# Exploring a minibinder against histone acetyltransferase HPA2

The target is histone acetyltransferase HPA2 from Bacillales.

Target sequence: MELQSFNQSYQHLINEYQLVESQLKFTGHPRECLKLASNSRTPILAIVEGKLVTYFDLHQQEGVAPYSDNCNAILVRAFSTEVNEQGKGYAKQALQLLPAYVQKNFPHINEIVLAVNVANTAAQNLYKKCGFKDYGVRRQGPKGELIVMSFLF

Starting binder sequence: MSSAGSSEEARRLIEELLELLREYKELKRRMRSDTRPGSEAYRELFAQLVAVFARAERVFQRAVAILEEQGRYELAEELEELYYSYIFPQ

This is the structural model for those sequences.
């Protein structure tokens, strides 16, 4: 598995990427997420054998403020796995590669954060297995209470 | 608290919230455009953004609580939609 930032050579992989309606309740499709890309918000593609299996955005600066007072944190958001590639451990592989990817590409970052709905126990358990910890930070999101989990370098 | 007193308090909180959301949007714009990570200007704008968010959240929660206590559920839902369009857009 390789983590890559988006460029136009990957557009065809984004176009082929499929999510079902139950996934779209919690995340946007990568085609829509690409429209939000900026100098502070970087689309990341997890690729296996030329196929896009997992997608997320890394969001710095203004993206962090609702979740953390650490100005050197980076937020993982819009995390999904392609519908036909689920149950293969790709989400876990991407999250295990993520700390090294962040250290290499964002050397000023000292913390990775994410927010997960309290009702989404499967994702909470996945993040814990990948070295994310719950330090007691809670937020009220539009779809209920969020747990803020952190990976500290 | 009287119905007239609670309605006036809700109105003041909604007005304060709208001003905080406008300030939050402007601070976000400035952070994206005007600063570099690690600069003093960046740290100052980020601290202001966090402070405005914390105040907006408190004002929002109180305004919604008053509206719901008054049975004004449609207005409370409209305020929630507006608030989350600024704070957690996607």
């Amino acid at each position: 598995m390789e983590l890559q930032s988006f460029n136009q050579s990957y557009q065809h992989l984004i176009n082929e990427y499929q999510l079902v309606e139950s996934q779209l309740k919690f995340t946007g499709h990568p085609r829509e997420c690409l429209k939000l890309a900026s100098n502070s918000r970087t689309p990341i593609l997890a690729i296996v054998e030329g196929k896009l299996v997992t997608y997320f955005d890394l969001h710095q600066q203004e993206g962090v403020a609702p979740y953390s007072d650490n100005c050197n944190a980076i937020l993982v958001r819009a995390f999904s796995t392609e519908v036909n590639e689920q149950g293969k451990g790709y989400a876990k592989q991407a999250l295990q590669l993520l700390p090294a990817y962040v250290q290499k590409n964002f050397p000023h970052i000292n913390e990775i954060v994410l927010a997960v709905n309290v009702a989404n126990t499967a994702a909470q358990n996945l993040y814990k297995k990948c070295g994310f910890k719950d330090y007691g930070v809670r937020r009220q999101g539009p779809k209920g209470e969020l747990i803020v989990m952190s990976f500290l370098f | 608290m009287s119905s007239a007193g609670s309605s006036e308090e809700a109105r003041r909180l909604i007005e304060e919230l709208l001003e905080l959301l406008r300030e939050y949007k402007e601070l976000k714009r400035r952070m994206r455009s005007d600063t570099r990570p690690g600069s003093e200007a960046y740290r100052e704008l980020f601290a202001q953004l966090v402070a405005v968010f914390a105040r907006a959240e408190r004002v929002f929660q109180r305004a919604v609580a008053i509206l719901e206590e008054q049975g004004r559920y449609e207005l409370a839902e409209e305020l929630e939609e507006l608030y989350y369009s600024y704070i957690f857009p996607q």

Every structure described here, like every gain, loss or unchanged outcome, is computed rather than measured.

## Variant 1

The starting binder is the first template, the design on which substitutions are made. Consider phenylalanine in place of Arg43, isoleucine in place of Leu49 and glutamate in place of Tyr84. In helix 2, Arg43 touches target Cys71, and Leu49 touches target Glu62 and Ala65. In helix 3, Tyr84 rests on target Gly141 and Pro142. Do the substitutions raise, lower or preserve predicted binding?

Result: They lower it sharply, and the template stays. No reliable bound arrangement emerges. A charged glutamate may suit the glycine and proline surface poorly, but any of the three changes could be responsible.

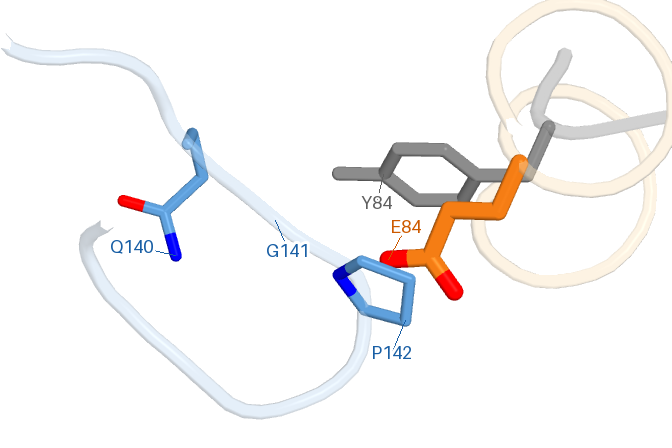
Glutamate in place of binder Tyr84 near target Gln140, Gly141 and Pro142, with the old side chain gray, the new one orange and target residues blue. In every panel, a dashed line is a polar contact in that particular model; only those that persist from model to model count as bonds in the text.

## Variant 2

Binder Phe46, in helix 2, lies against target Val64, Ala65, Asp69, Asn70 and Cys71. Would one anticipate weaker predicted binding with asparagine in place of Phe46?

Result: Yes, far weaker binding is predicted, and the substitution is dropped. The binder cannot be placed with confidence. A small polar amide probably cannot replace the broad nonpolar face that covers this patch.

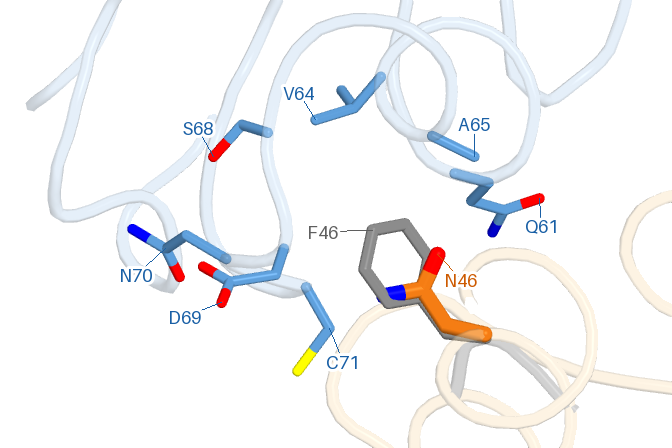
Asparagine in place of binder Phe46, overlaid on the template's pose near target Val64, Ala65 and Asp69 to Cys71.

## Variant 3

Binder Met31, in helix 1, touches target Gln61. Does leucine in place of Met31 reduce predicted binding?

Result: No, it increases it, and this variant becomes the template. Leu31 keeps the contact with target Gln61 and also reaches Glu62. Branched and less flexible than methionine, it may sit more snugly against the carbon stems of these polar side chains.

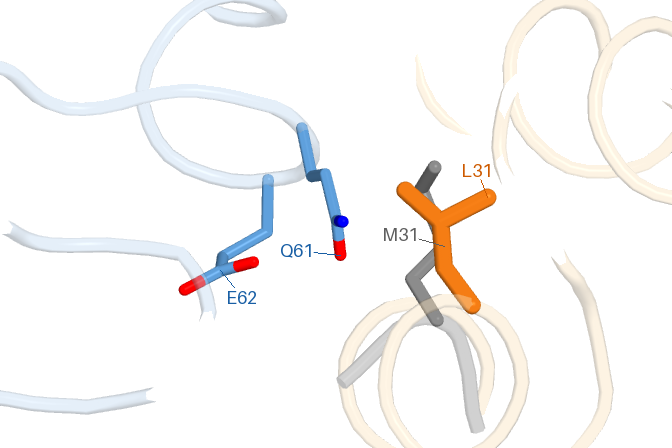
Leucine in place of binder Met31, beside target Gln61 and Glu62.

## Variant 4

The binder's loop residue Pro37 grazes target Gln61, while Phe46 covers the target patch around Val64. Does isoleucine in place of Pro37, with asparagine in place of Phe46, sacrifice predicted binding strength?

Result: Yes, a great deal of it, and neither change is kept. No dependable pose is found. Losing the Phe46 ring probably suffices to explain this, as in variant 2.

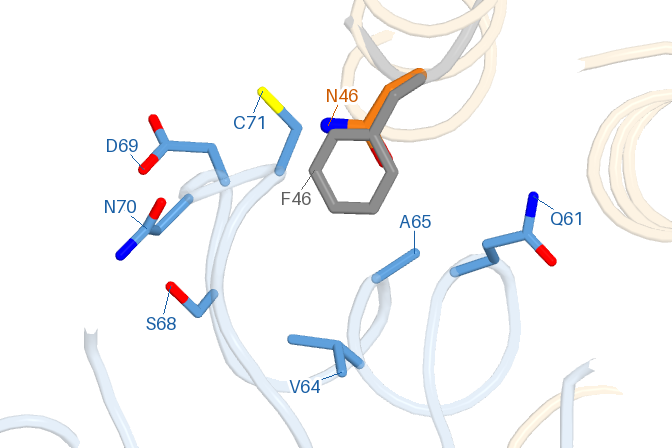
Asparagine in place of binder Phe46, near target Val64, Ala65 and Asp69 to Cys71.

## Variant 5

Binder Lys28, in helix 1, touches target Glu62, and Phe46 occupies its usual patch. Binder Tyr84 rests on target Gly141 and Pro142 and, in this template, hydrogen bonds to the Gln140 backbone. How do alanine in place of Lys28, asparagine in place of Phe46 and phenylalanine in place of Tyr84 alter recognition of the target?

Result: Predicted recognition worsens greatly, so the template stands. The binder's position becomes uncertain. Asn46 is the likeliest cause, and it would mask any effect of the other two.

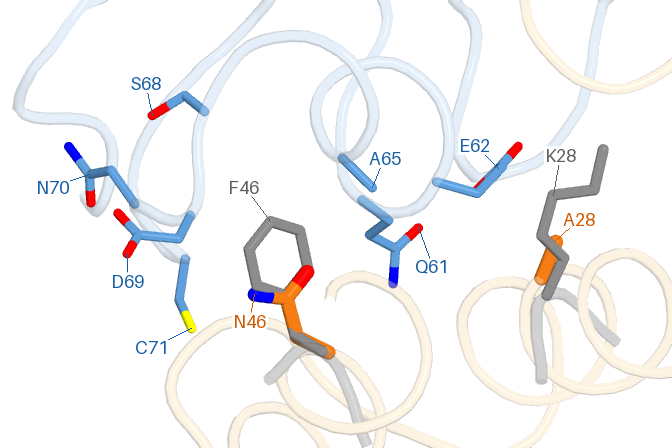
Asparagine in place of binder Phe46 and alanine in place of Lys28, near target Glu62, Ala65 and Cys71.

## Variant 6

Consider arginine in place of Leu31, leucine in place of Val50 and tyrosine in place of Phe53. Binder Leu31 touches target Gln61 and Glu62. In helix 2, Val50 meets target Ala65 and Asp69, and Phe53 meets target Pro66 and Arg139. Does predicted binding rise, fall or hold?

Result: It falls steeply, and all three are discarded. No convincing complex forms in the prediction. Each new side chain is larger, so crowding is plausible, though no single change can be blamed.

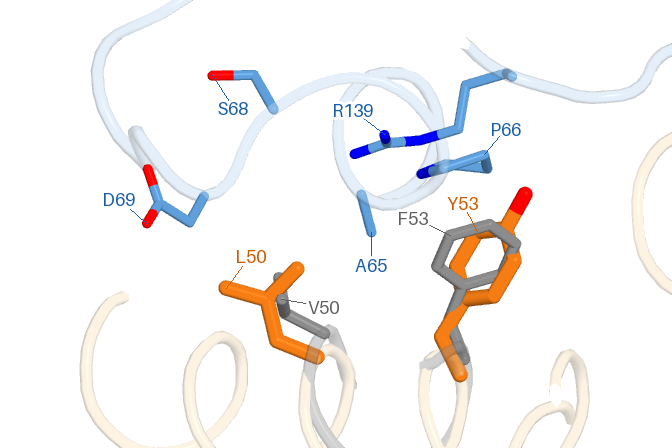
Leucine in place of binder Val50 and tyrosine in place of Phe53, overlaid on the template's pose near target Ala65, Pro66, Asp69 and Arg139.

## Variant 7

Binder Tyr24, in helix 1, brushes target Glu62 and Pro66, while Tyr84 meets target Gln140 to Pro142. Would one anticipate weaker predicted binding with phenylalanine in place of both Tyr24 and Tyr84?

Result: No, comparable binding is predicted, and the template is retained. Phe24 just reaches target Pro66. Phe84 loses the hydrogen bond to target Gln140 but still covers Gly141 and Pro142, suggesting that the hydroxyl is dispensable.

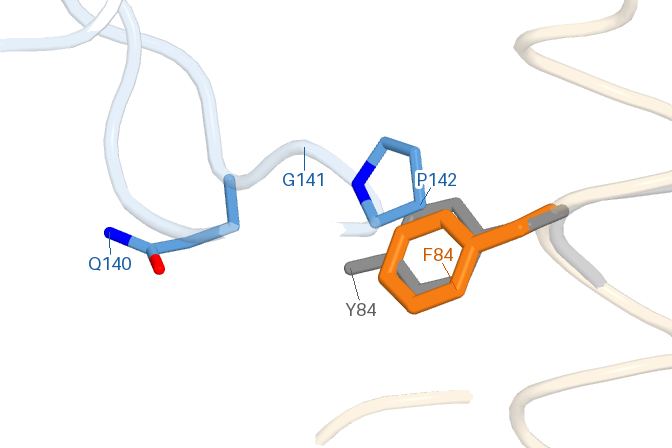
Phenylalanine in place of binder Tyr84, beside target Gln140, Gly141 and Pro142.

## Variant 8

Binder Tyr42, in helix 2, touches target Gln61 and Cys71 and hydrogen bonds to the latter's backbone. One turn along, Phe46 covers the adjoining patch. Does asparagine in place of both Tyr42 and Phe46 reduce predicted binding?

Result: Yes, severely, and the template is unchanged. With both rings gone, the binder has no well-defined placement. Asn46 is so damaging alone that little can be inferred about position 42.

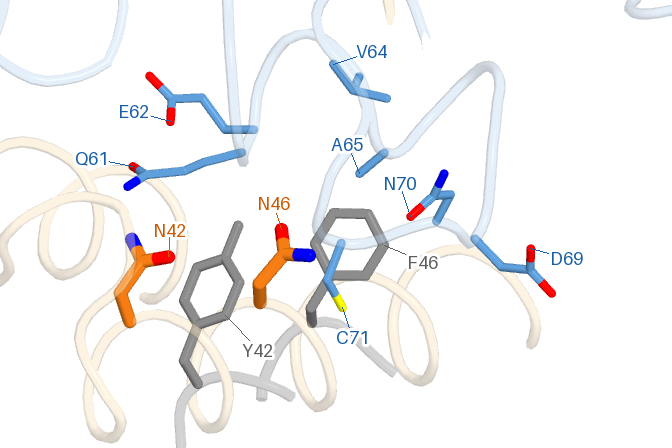
Asparagine in place of binder Tyr42 and Phe46, near target Gln61, Val64 and Cys71.

## Variant 9

Binder Arg32, in helix 1, forms a salt bridge with target Glu62. In helix 3, Ala76 has no lasting target contact, and Tyr84 meets target Gln140 to Pro142. Do valine in place of Arg32, leucine in place of Ala76 and phenylalanine in place of Tyr84 sacrifice predicted binding strength?

Result: No, predicted strength improves, and all three enter the template. Val32 touches target Glu62 without the salt bridge, Phe84 stays on target Gly141 and Pro142, and binder Pro37 settles against target Gln61. The lost polar interactions appear unnecessary, but the contacts do not reveal which substitution brings the gain.

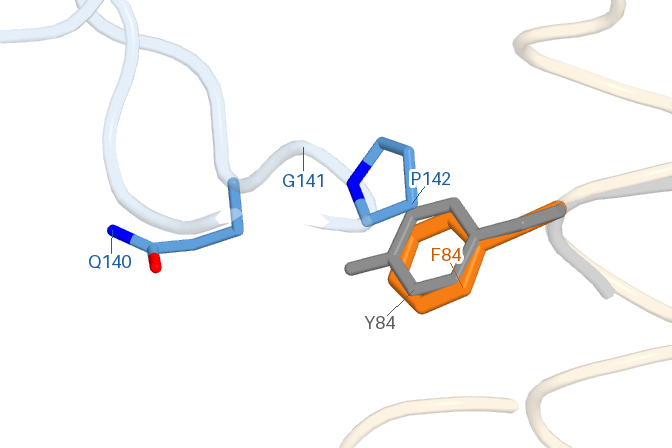
Phenylalanine in place of binder Tyr84, with target Gln140, Gly141 and Pro142.

## Variant 10

Binder Phe84 covers target Gly141 and Pro142, while its neighbour Ser85 makes no consistent contact. How do tyrosine in place of Phe84 and alanine in place of Ser85 alter recognition?

Result: Predicted recognition is essentially unchanged, and neither is adopted. Tyr84 covers the same pair, and Ala85 gains no partner. Either aromatic ring seems to serve here.

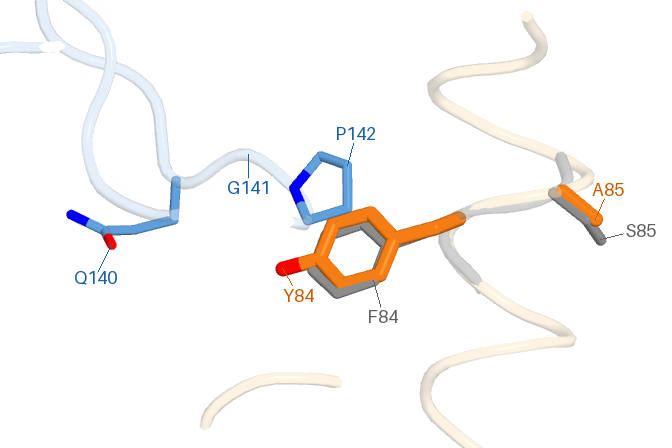
Tyrosine in place of binder Phe84 and alanine in place of Ser85, near target Gln140 to Pro142.

## Variant 11

Consider alanine in place of Lys28 and arginine in place of Phe53. Binder Lys28 touches target Glu62, and Phe53 lies against target Pro66 and Arg139. Does the pair raise, lower or preserve predicted binding?

Result: It raises it, and both join the template. Ala28 still touches target Glu62. Arg53 keeps contact with target Pro66, hydrogen bonds to the Ala65 backbone and forms a salt bridge with Asp69. Elsewhere, binder Phe88 reaches target Gln140, while binder Ile87 leaves target Pro66. The new polar interactions plausibly outweigh repulsion from nearby target Arg139, although Ala28 may also contribute.

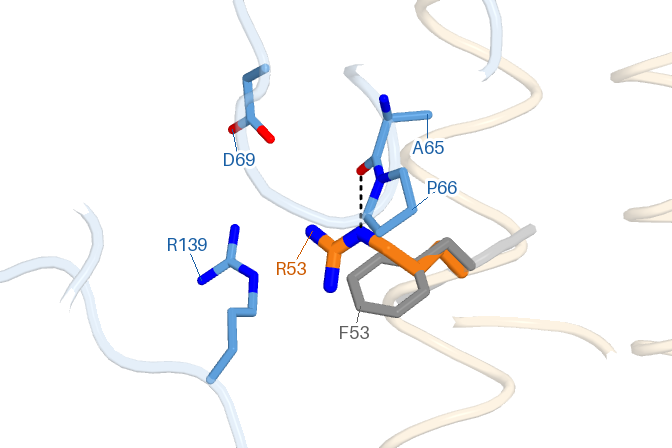
Arginine in place of binder Phe53, among target Ala65, Pro66, Asp69 and Arg139.

## Variant 12

Binder Pro37 now rests against target Gln61. Would one anticipate weaker predicted binding with isoleucine in place of Pro37?

Result: No, similar binding is predicted, and the template keeps proline. Ile37 touches target Gln61 and His108, and binder Val32 also reaches Gln61, but binder Phe88 loses target Gln140. These shifts may simply cancel.

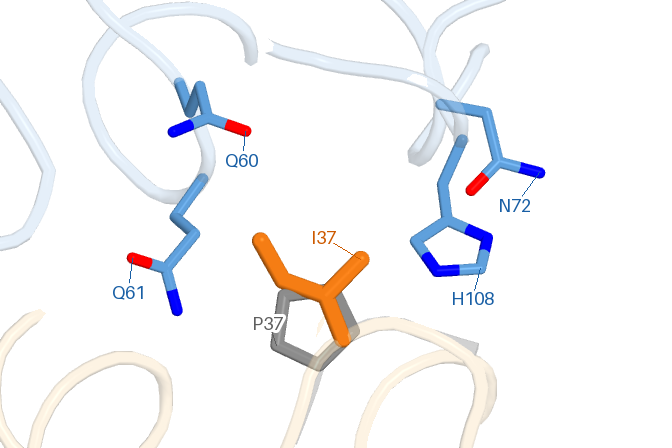
Isoleucine in place of binder Pro37, near target Gln60, Gln61, Asn72 and His108.

## Variant 13

Binder Pro37 touches target Gln61, Phe46 covers the patch around target Val64, and Arg53 engages target Ala65, Pro66 and Asp69. Do isoleucine in place of Pro37, asparagine in place of Phe46 and phenylalanine in place of Arg53 reduce predicted binding?

Result: Yes, greatly, and none is carried forward. The binder adopts a different pose, with Asn46 hydrogen bonding to target Glu21 and neither Ile37 nor Phe53 in stable contact. Losing Phe46 is probably the main cause, perhaps compounded by losing Arg53.

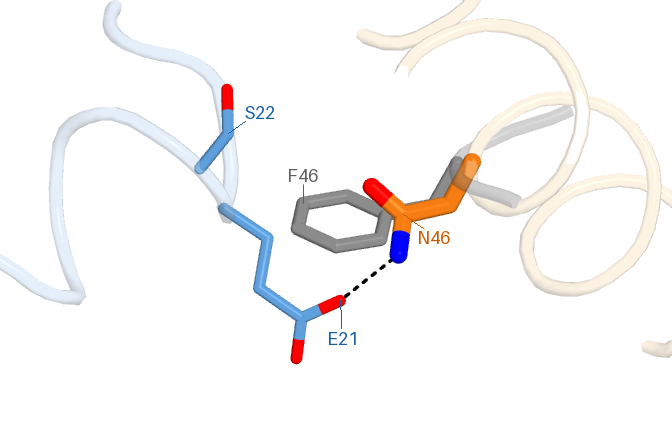
Asparagine in place of binder Phe46, with the two binders superimposed near target Glu21 and Ser22.

## Variant 14

Binder Tyr42 meets target Gln61 and Cys71, whereas Ala47, in helix 2, and Ser85 lack regular target partners. Do histidine in place of Tyr42, arginine in place of Ala47 and glycine in place of Ser85 sacrifice predicted binding strength?

Result: No, predicted strength is preserved, and the template stays. His42 touches the same residues without the hydrogen bond, and Arg47 and Gly85 find no partners. Target Gln61 gains a backbone hydrogen bond with binder Leu31 and a contact with Val32. Binder Pro37 reaches target His108, while binder Phe88 leaves target Gly141. The gains may offset the losses.

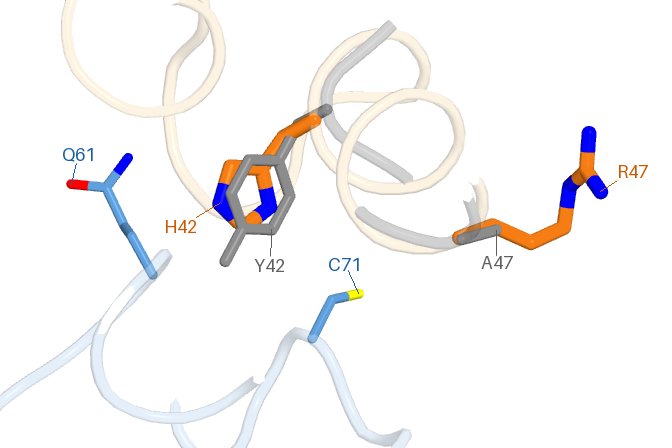
Histidine in place of binder Tyr42 and arginine in place of Ala47, with target Gln61 and Cys71.

## Variant 15

Binder Tyr42 lies against target Gln61 and Cys71, hydrogen bonding to the Cys71 backbone. How does histidine in place of Tyr42, on its own, alter recognition?

Result: Predicted recognition stays about the same, and the template keeps tyrosine. His42 retains both contacts but loses the bond. Binder Leu31 and Val32 again add interactions with target Gln61, which may compensate. A smaller ring appears sufficient.

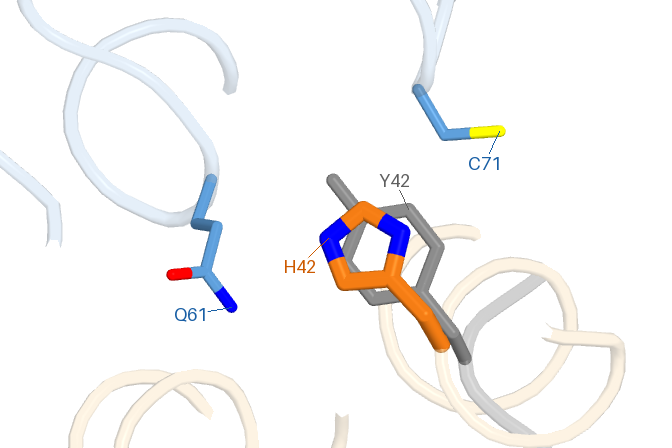
Histidine in place of binder Tyr42, beside target Gln61 and Cys71.

## Variant 16

Consider asparagine in place of Phe46 alone, now in a template carrying Arg53. The ring still covers target Val64, Ala65 and Asp69 to Cys71. Does the substitution raise, lower or preserve predicted binding?

Result: It lowers it drastically and is set aside. The pose changes, and Asn46 hydrogen bonds to target Glu21. The improvements elsewhere apparently cannot hold the binder in position without this ring.

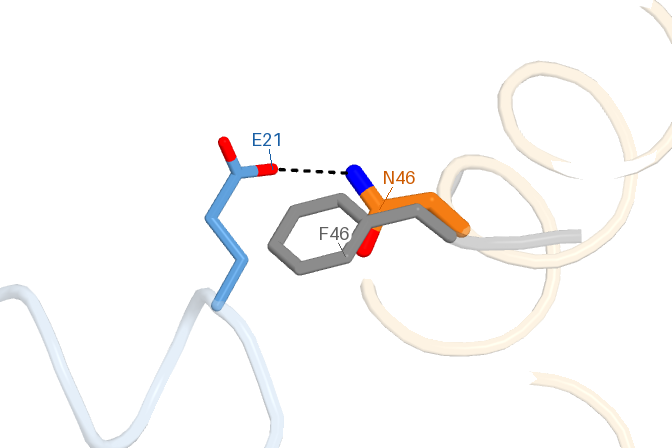
Asparagine in place of binder Phe46, with the two binders superimposed near target Glu21.

## Variant 17

Binder Phe46 spans the target's helical Val64 and Ala65 and the loop from Asp69 to Cys71. Would one anticipate weaker predicted binding with alanine in place of Phe46?

Result: Yes, much weaker binding is predicted, so Phe46 remains. No trustworthy pose emerges. Alanine is nonpolar and favours helices, so asparagine's polarity and poor helix propensity are unlikely to be the whole problem. Both replacements lack the ring's bulk, which is probably what this patch needs.

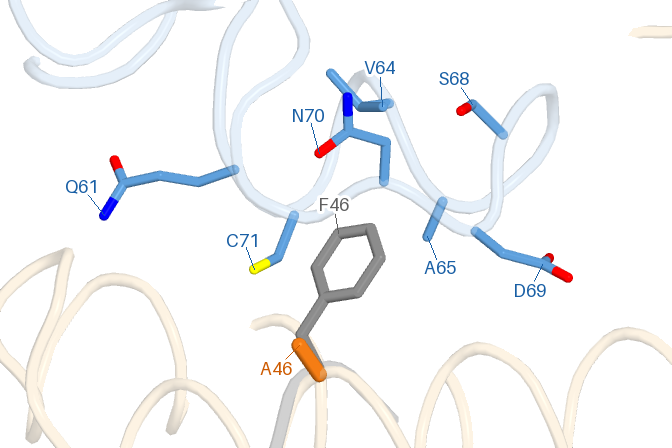
Alanine in place of binder Phe46, overlaid on the template's pose near target Val64, Ala65 and Asp69 to Cys71.

## Variant 18

Binder Tyr24 skims target Glu62, Ala65 and Pro66, and Pro89, in the binder's tail, makes a backbone hydrogen bond with target Arg77. Do lysine in place of Tyr24 and alanine in place of Pro89 reduce predicted binding?

Result: Yes, by a wide margin, and neither is kept. Neither new residue holds a target contact, although binder Leu49 reaches target Glu62 and binder Phe88 takes up a backbone hydrogen bond with target Arg77. The contacts do not explain so large a loss. Tyr24 might support the helical bundle, or Pro89 might stiffen the tail.

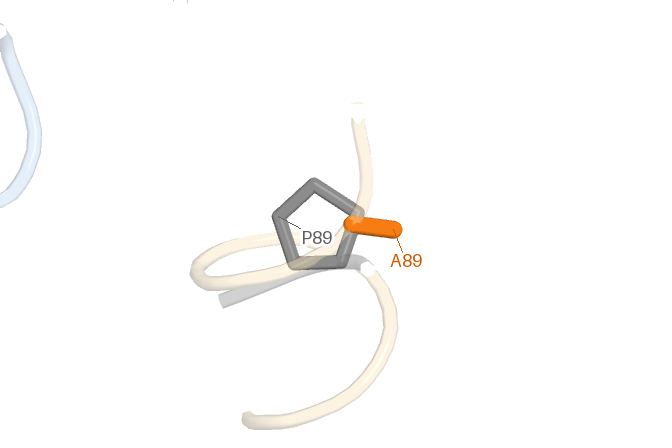
Alanine in place of binder Pro89, with no target residue near enough to be drawn.

## The final design

The best design overall is variant 11, predicted to bind far better than the start, with a confidently modelled interface. Its changed residues are Ala28, Leu31, Val32, Arg53, Leu76 and Phe84.

Final binder sequence: MSSAGSSEEARRLIEELLELLREYKELARRLVSDTRPGSEAYRELFAQLVAVRARAERVFQRAVAILEEQGRYELLEELEELYFSYIFPQ

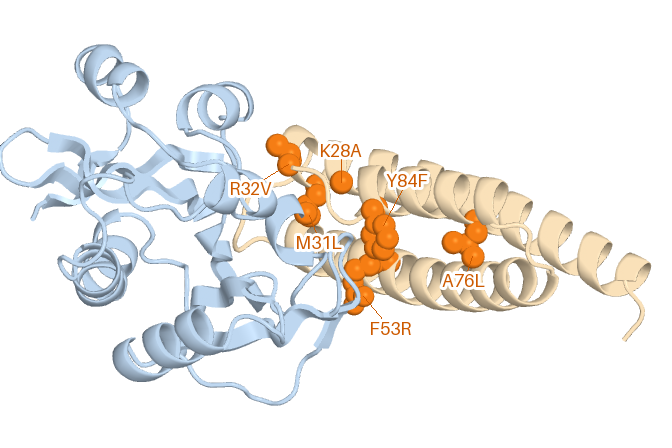
The whole final complex, with the target pale blue, the binder pale orange and side chains that differ from the start as orange spheres.

## What does this target want from a binder?

Above all, the predictions favour a large nonpolar side chain at binder position 46, where phenylalanine covers target Val64, Ala65 and Asp69 to Cys71. Two other rings are more adaptable: tyrosine or histidine at position 42, against target Gln61 and Cys71, and phenylalanine or tyrosine at position 84, over target Gly141 and Pro142. Binder Phe88 also spans target Pro66, Tyr67 and Gln140 to Pro142, though no variant tests it.

Facing target Gln61 and Glu62, the predictions favour aliphatic side chains in helix 1, most clearly leucine at position 31. At position 53 they favour arginine, which can both lie against target Pro66 and pair with Asp69. Support for Arg53, like that for Ala28, Val32 and Leu76, comes only from combined substitutions.

The predictions argue most firmly against shrinking binder Phe46. With less certainty about the cause, they also disfavour enlarging positions 31, 50 and 53 together, combining Glu84 with Phe43 and Ile49, and pairing Lys24 with Ala89.